Scientist: The target is a putative peptidoglycan binding domain-containing protein from a Thorarchaeota archaeon.

Target sequence: MAELERIFKIYDTTLLSREDPSRLLCIEGALALQIQEALVKTGFLDFVQEGFPESASRALQEWINTNNFENKARDDGMIWQSVLDFLLNQ

Starting nanobody, numbered sequentially: EVQLVESGGGLVQTGDSLRLSCAASGSISSDSMEAWFRQAPGKQRELVARVDGEGDLMYADFAKVRFTISRDTAKQTVYLQMSSLRPEDTAVYYCAVYEYVHSYWGQGTQVTVSS

Backbone model:
């Protein structure tokens, strides 16, 4: 039951959408601050810093893994709009 | 093209108040996000407070009770009112403006809080 619910969440929220590449966003400027603010709010990050330091990148990755967005995880400084929307609506 | 100048820093005693100002030269979009950061020696530059284009505020935990960010749009000036200052607030305070993908930074103003 829990595994099916997790699978449906992935399908319902992110994977089935098959996001258009135009929905990739670069994590910089104000967006980088907003992502960090959200991560602090969730407890994954201790404080907001200038830019998007390694600590912020690690916190984002841990949040992604905890919230079952593994298939949308990236290591190139970009974030999918669908992941961002879910993070910012926490 | 946008230049930011911070002022209002100085040497004060524990418990004192200070008001920092950041004046912008040049046009700033009404959608810009304006922020104060601080950096103590040997530490990372951390957010103190920011106000976005809609006027929404965010404060770091250490600042929530003691500091207030405000903005005078007509003067293109952002303020940081700091109260109940402590030695751990000793840092260089930087003003930043985020406009689209660009960020503009001031040179910083030193705040030193003695015990």
């Amino acid at each position: 039951m829990a595994e099916l619910e997790r699978i449906f969440k992935i399908y319902d929220t992110t994977l089935l959408s098959r996001e258009d590449p135009s929905r990739l966003l670069c994590i910089e400027g104000a967006l980088a601050l907003q992502i960090q603010e959200a991560l602090v709010k969730t407890g994954f990050l201790d404080f907001v810093q200038e830019g998007f330091p390694e600590s912020a990148s690690r916190a984002l990755q841990e949040w992604i893994n905890t919230n079952n967005f593994e298939n949308k995880a990236r290591d190139d400084g970009m974030i999918w709009q669908s992941v961002l929307d879910f993070l910012l609506n926490q | 093209e946008v230049q930011l100048v911070e002022s209002g820093g100085g040497l004060v005693q524990t418990g004192d108040s200070l008001r920092l100002s950041c004046a912008a030269s040049g046009s700033i979009s009404s959608d810009s996000m304006e922020a104060w950061f601080r950096q103590a020696p040997g530490k990372q530059r951390e957010l103190v407070a920011r106000v976005d284009g809609e006027g929404d505020l965010m404060y770091a935990d250490f600042a929530k009770v003691r500091f207030t960010i405000s903005r005078d749009t007509a003067k293109q000036t952002v303020y940081l009112q700091m109260s109940s200052l402590r030695p751990e607030d000793t840092a260089v305070y930087y003003c930043a403006v985020y406009e689209y993908v660009h960020s503009y930074w001031g040179q910083g103003t030193q705040v030193t809080v003695s015990s």

Colleague: Every structure and binding effect we discuss is predicted by computation, not measured.

Scientist: What does M33E/R50K/Y98T do to the nanobody?

Colleague: It ranks far worse, with no reliable predicted complex. In the starting design, M33 in CDR1 rests against target A30 and Q34, R50 in CDR2 forms a salt bridge with target E37, and Y98 in CDR3 covers target G29, A30 and L33. All three change together, so none can be singled out.

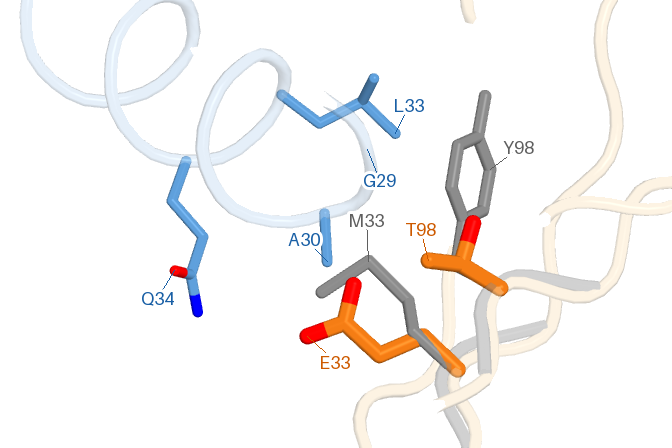
M33E and Y98T overlaid on the starting pose near target G29, A30, L33 and Q34, with old side chains gray, new ones orange and target residues blue. The close-ups each come from a single predicted structure, whose polar contacts are dashed; only those that persist from model to model count as bonds in the text.

Scientist: And Y98W/V101Q, both in CDR3?

Colleague: By the model, it is far less likely to bind, and its placement is uncertain. Tryptophan may be too bulky for the patch Y98 covers, while glutamine replaces a compact valine that leans on target E28.

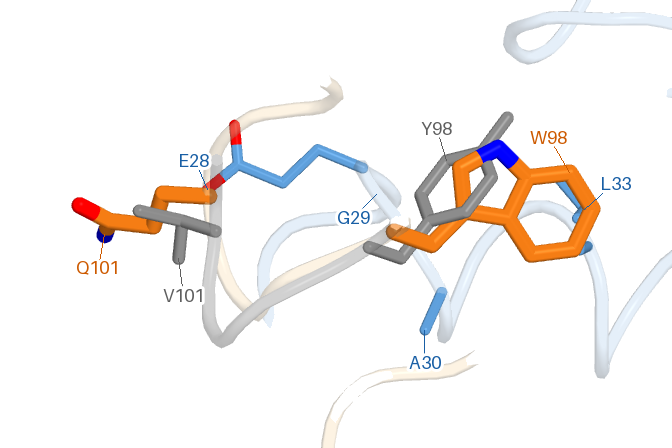
Y98W and V101Q superimposed on the starting pose, with target E28, G29, A30 and L33.

Scientist: How about R50V/Y98Q/V101I?

Colleague: This ranks far worse and has no dependable docking. Valine cannot pair with the charge of target E37, and glutamine lacks the flat ring that lay across target G29, A30 and L33. Either loss could matter.

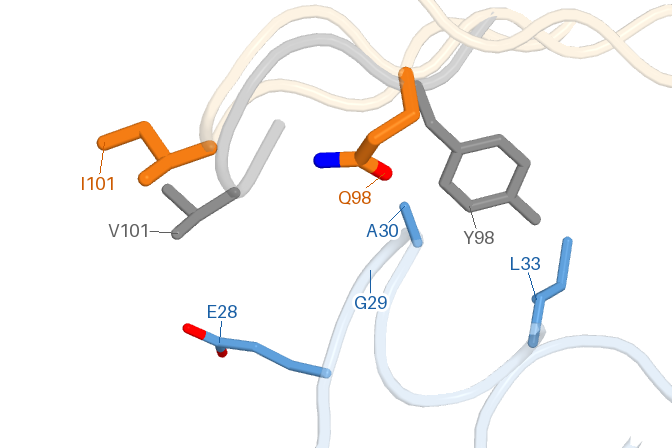
Y98Q and V101I set on the starting pose beside target E28, G29, A30 and L33.

Scientist: What about R50P/M58T/Y98F/V101I?

Colleague: It ranks far worse, and the model cannot settle on a complex. Phenylalanine keeps the ring, but both CDR2 contacts with target E37 are altered: proline removes the charge of R50, and threonine shortens the reach of M58.

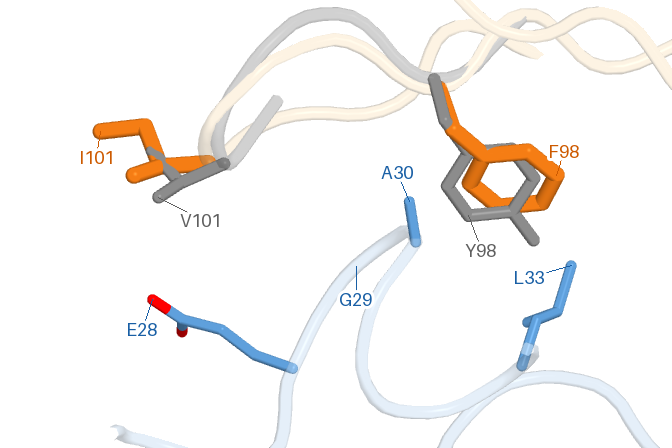
Y98F and V101I overlaid on the starting pose, with target E28, G29, A30 and L33.

Scientist: Suppose the mutant is M33I/Y98F.

Colleague: That is more likely to bind, by the model, and becomes the reference. F98 covers the same target residues as tyrosine, so the hydroxyl seems dispensable. I33 keeps target Q34 and trades A30 for L33, a natural hydrophobic partner. Binder E99 gains a backbone hydrogen bond with target A30, and framework F37 shifts from target L33 to Q49. The two substitutions share the credit.

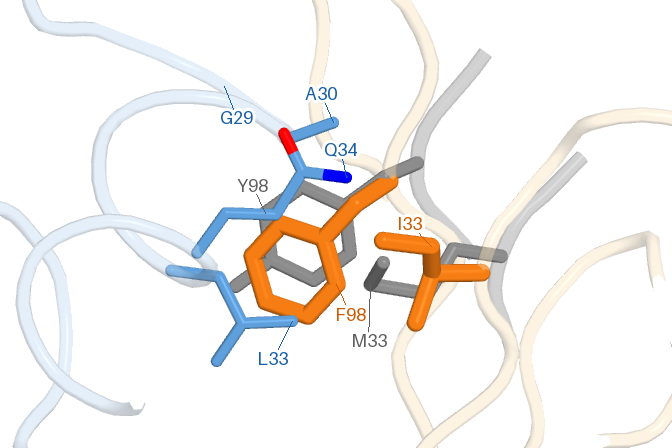
M33I and Y98F with target G29, A30, L33 and Q34.

Scientist: What happens with E34M/M58I/Y100N/H102L on top of that?

Colleague: It ranks better and takes over as the reference. In CDR3, Y100 only grazed the target, whereas N100 makes a backbone hydrogen bond with target A30, replacing the one from E99. I58 still lies against target E37, L102 skims target G29 as histidine did, and binder position 34 has no lasting contact either way. I33 loses target Q34. The loop may sit better, though no substitution is isolated.

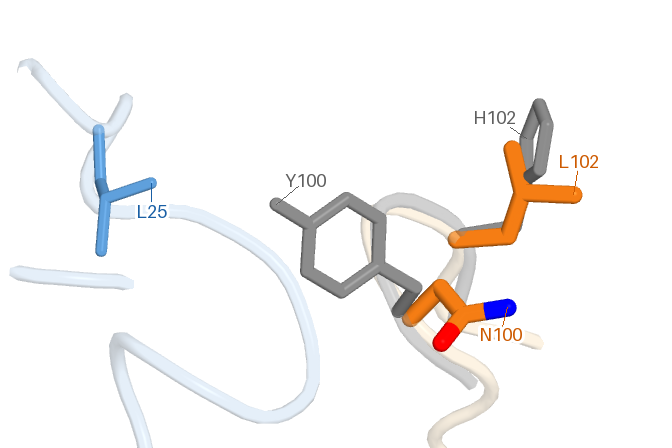
Y100N and H102L, with target L25.

Scientist: Then R50K/N100I?

Colleague: The model finds it far less likely to bind and cannot place it with confidence. Lysine keeps the charge but lacks arginine's reach and forked tip for engaging target E37. Isoleucine, branched close to the backbone, may also hinder the bond that position 100 makes with target A30.

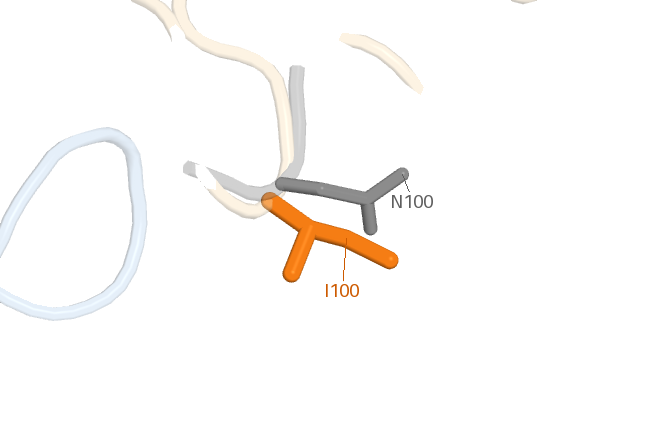
N100I, with no target residue close enough to show.

Scientist: How does F98S/V101R fare?

Colleague: It ranks far worse, without a trustworthy complex. Arginine might seem a good partner for target E28, which V101 touches, but nothing here supports that. Serine also gives up the ring over target G29, A30 and L33, which could mask any benefit.

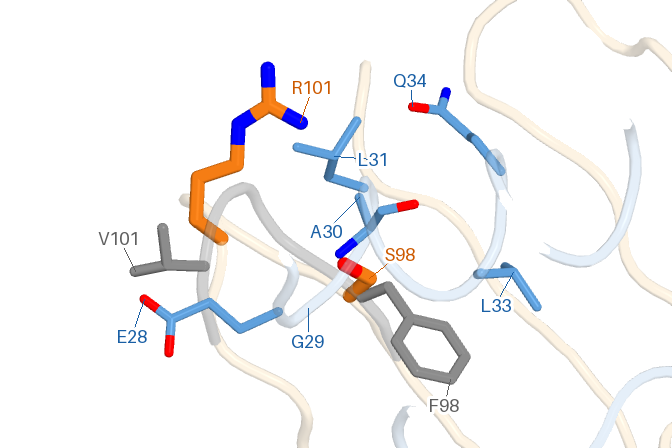
F98S and V101R placed on the reference pose, with target E28, G29, A30, L31, L33 and Q34.

Scientist: And I58K/N100G?

Colleague: It ranks about the same, so the reference stands. K58 lies against target E37 as isoleucine did, without forming a salt bridge, and framework L47 picks up target L33. G100 preserves the backbone hydrogen bond with target A30, so that bond does not need asparagine's side chain.

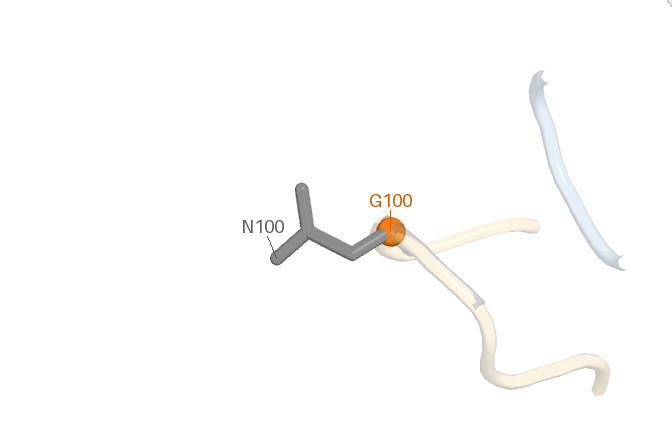
N100G, with no target residue near enough to draw.

Scientist: What of I33L/R50K/I58L/V101I?

Colleague: This mutant ranks far worse, and no convincing arrangement emerges. Each substitution looks conservative, but together they reshape the contacts with target L33, E37 and E28. Every mutant so far that replaces R50 has fallen sharply, which suggests lysine is a poor stand-in.

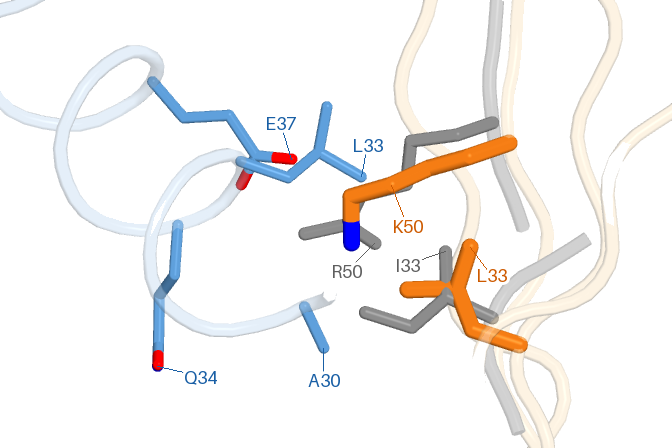
R50K and I33L with target A30, L33, Q34 and E37.

Scientist: What does I33Y/L102V/S103G give?

Colleague: A design far less likely to bind, by the model, with its position unresolved. Binder L102 and S103 only brush target G29, so suspicion falls on the large, polar-tipped tyrosine where I33 meets target L33. Glycine could also loosen CDR3.

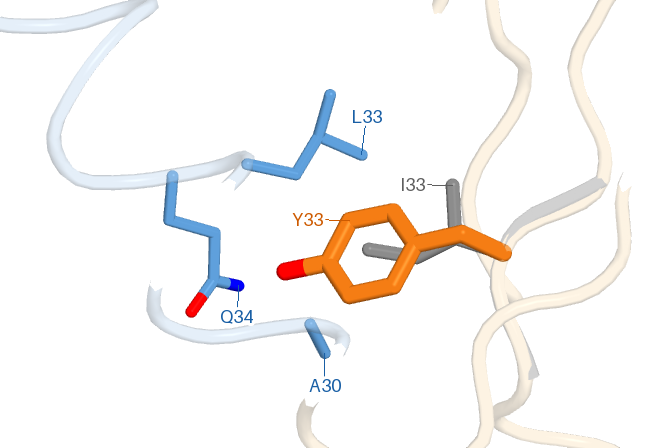
I33Y superimposed on the reference pose near target A30, L33 and Q34.

Scientist: How about N100L/L102V?

Colleague: It ranks worse. L100 loses the backbone hydrogen bond and only skirts target E28 through L31, while V102 stays marginal at target G29. The bond to target A30 returns to binder E99, and I33 regains target Q34. That resembles the earlier arrangement, suggesting the bond is better made from position 100.

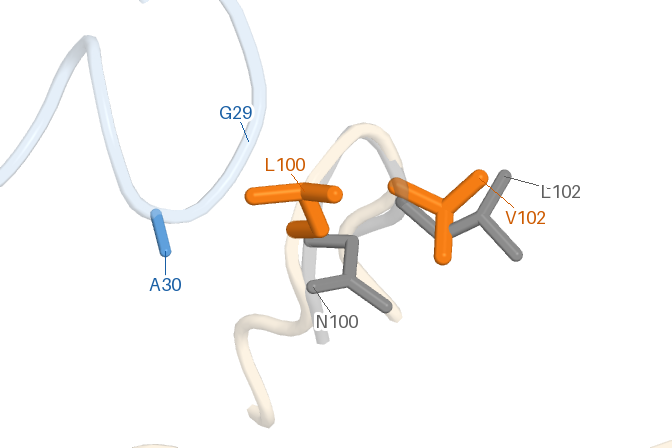
N100L and L102V beside target G29 and A30.

Scientist: And I33F/L102D?

Colleague: By the model, it is less likely to bind. F33 keeps target L33 and adds Q34, while binder L47 and R50 gain packing against target L33 and E37 respectively. D102, like leucine, hardly reaches target G29. These contacts don't explain the drop, although aspartate does add negative charge near an acidic surface.

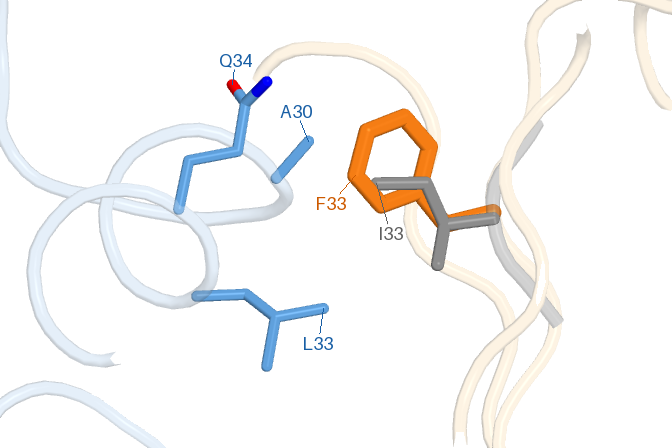
I33F with target A30, L33 and Q34.

Scientist: What comes of I58N/N100G/V101P?

Colleague: It ranks better and is the new reference. N58 keeps the contact with target E37 and adds a hydrogen bond, as an amide can with a carboxylate. R50 now also nestles against that glutamate, and L47 reaches target L33. G100 retains its bond to target A30, and P101 replaces valine against target E28, perhaps stiffening the loop. N100G already appeared in a neutral mutant, so the gain plausibly involves N58 or P101.

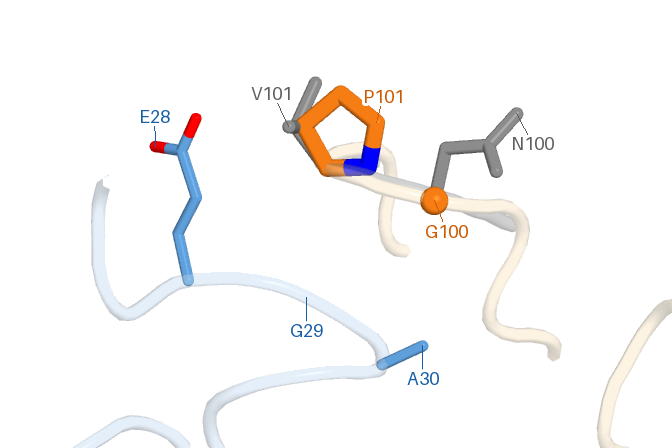
N100G and V101P with target E28, G29 and A30.

Scientist: From there, R50N/N58K/F98W/P101F?

Colleague: That ranks far worse, with no credible docking. It replaces both the salt-bridging arginine and the hydrogen-bonding asparagine at target E37, and puts larger rings where F98 and P101 meet target E28 through L33. Any of these could be responsible.

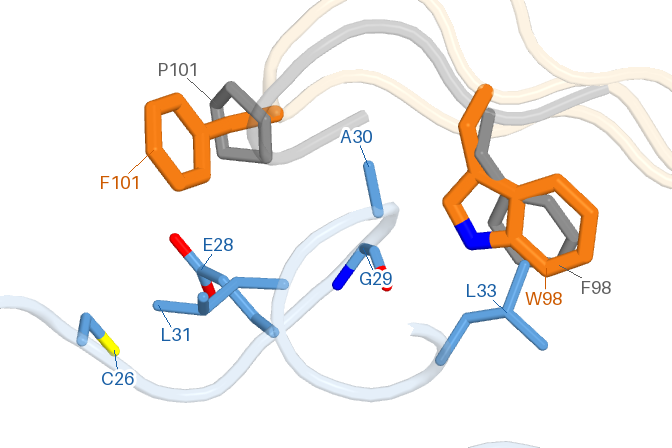
P101F and F98W overlaid on the reference pose, with target C26, E28, G29, A30, L31 and L33.

Scientist: What about D31L/N58I/L102P?

Colleague: The model rates it less likely to bind. I58 still touches target E37 but cannot hydrogen bond to it, and binder L47 loses target L33. Binder position 31 in CDR1 has no stable contact before or after, and P102 gives up the faint touch on target G29. This fits a useful role for N58 without proving it.

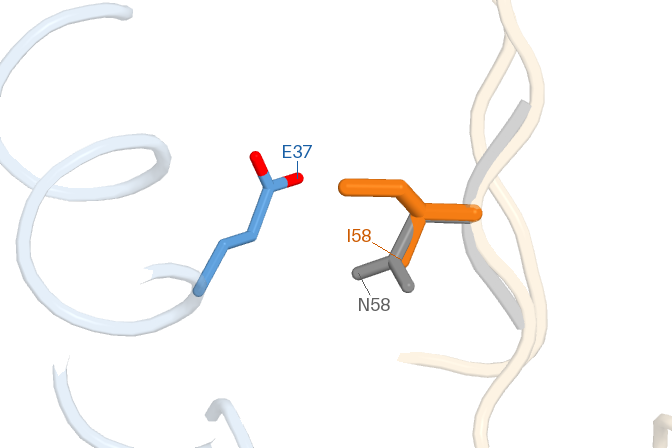
N58I beside target E37.

Scientist: And G100A/P101K/S103Y?

Colleague: It ranks far worse, and the predicted placement is unreliable. Alanine restricts the backbone that bonds to target A30, lysine removes proline's rigidity beside target E28, and tyrosine adds bulk near target G29. A positive residue at 101 again brings no evident benefit.

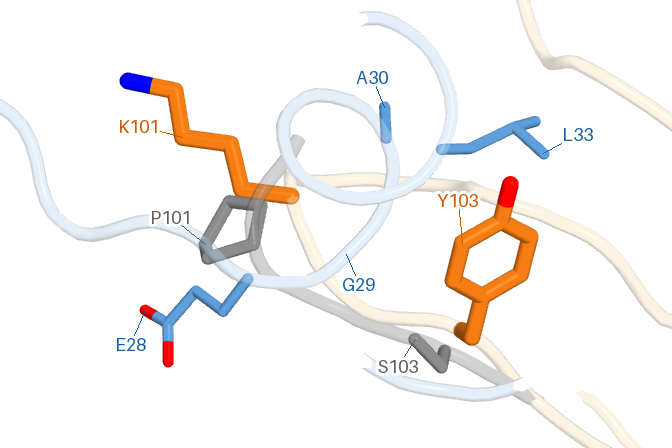
S103Y and P101K set on the reference pose, with target E28, G29, A30 and L33.

Scientist: How does E99D/L102G do?

Colleague: It is about as likely to bind, by the model, and the reference is kept. Neither E99 nor D99 holds a persistent target contact, and G102 grazes target G29 as leucine did. The leucine side chain apparently contributes little.

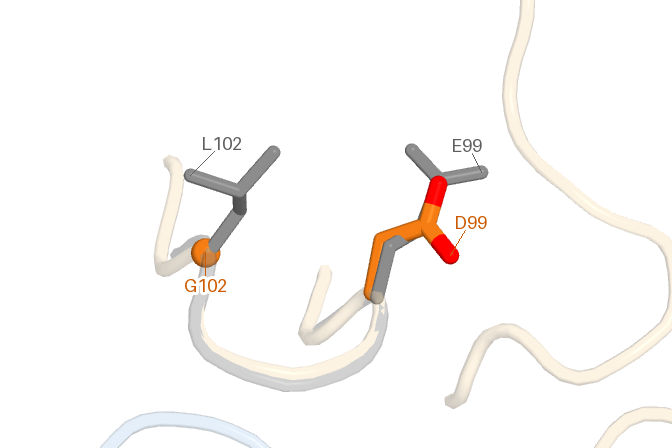
E99D and L102G, with no target residue close enough to appear.

Scientist: What about F98W/G100I?

Colleague: This ranks far worse and yields no well-defined complex. Tryptophan may crowd target G29, A30 and L33, where phenylalanine fits, and isoleucine may distort the backbone that bonds to target A30. Both residues have appeared only in sharply poorer mutants, though never alone.

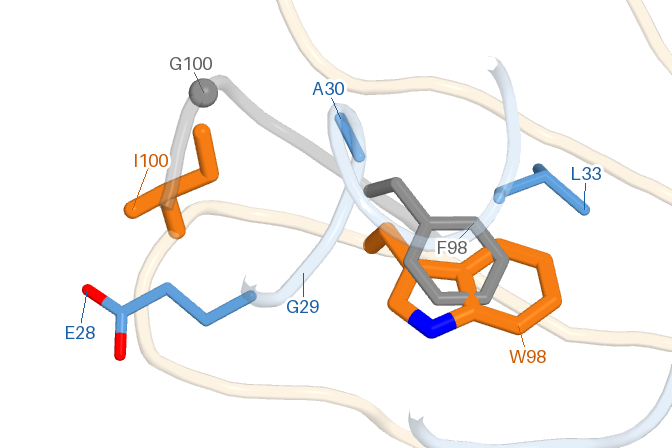
F98W and G100I superimposed on the reference pose, with target E28, G29, A30 and L33.

Scientist: Which design comes out best overall?

Colleague: The one carrying M33I/E34M/M58N/Y98F/Y100G/V101P/H102L. It ranks far better than the start, and its interface is predicted with confidence.

Its sequence is: EVQLVESGGGLVQTGDSLRLSCAASGSISSDSIMAWFRQAPGKQRELVARVDGEGDLNYADFAKVRFTISRDTAKQTVYLQMSSLRPEDTAVYYCAVFEGPLSYWGQGTQVTVSS

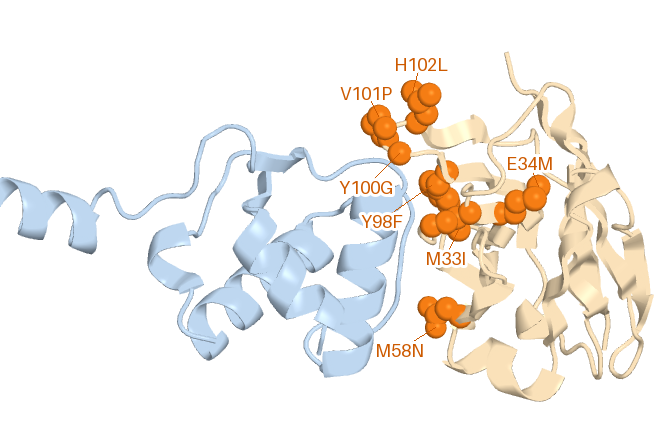
The whole final complex, with the target pale blue, the binder pale orange and side chains that differ from the start as orange spheres.

Scientist: So what does this target want from a binder?

Colleague: The predictions favor arginine at binder position 50, salt-bridged to target E37, with asparagine at 58 hydrogen bonding to the same glutamate. They favor phenylalanine at 98 over target G29, A30 and L33, and a moderately sized hydrophobic residue, isoleucine, at 33 against target L33. Position 100 does best as glycine or asparagine, perhaps because both allow unusual backbone shapes that present the hydrogen bond to target A30. Compact proline or valine suits 101, against target E28.

The unchanged framework holds the target loop from F47 to E50. Binder R45 and L47 make backbone hydrogen bonds with target E50 and V48 respectively, and R45 adds a salt bridge to E50. Binder F37, Q44, E46 and W105 pack along that loop.

The predictions argue against replacing R50, even with lysine, and against tryptophan or nonaromatic residues at 98, aromatics at 33, large hydrophobic residues at 100 and long side chains at 101. Since every mutant combines substitutions, these warnings are inferences from patterns.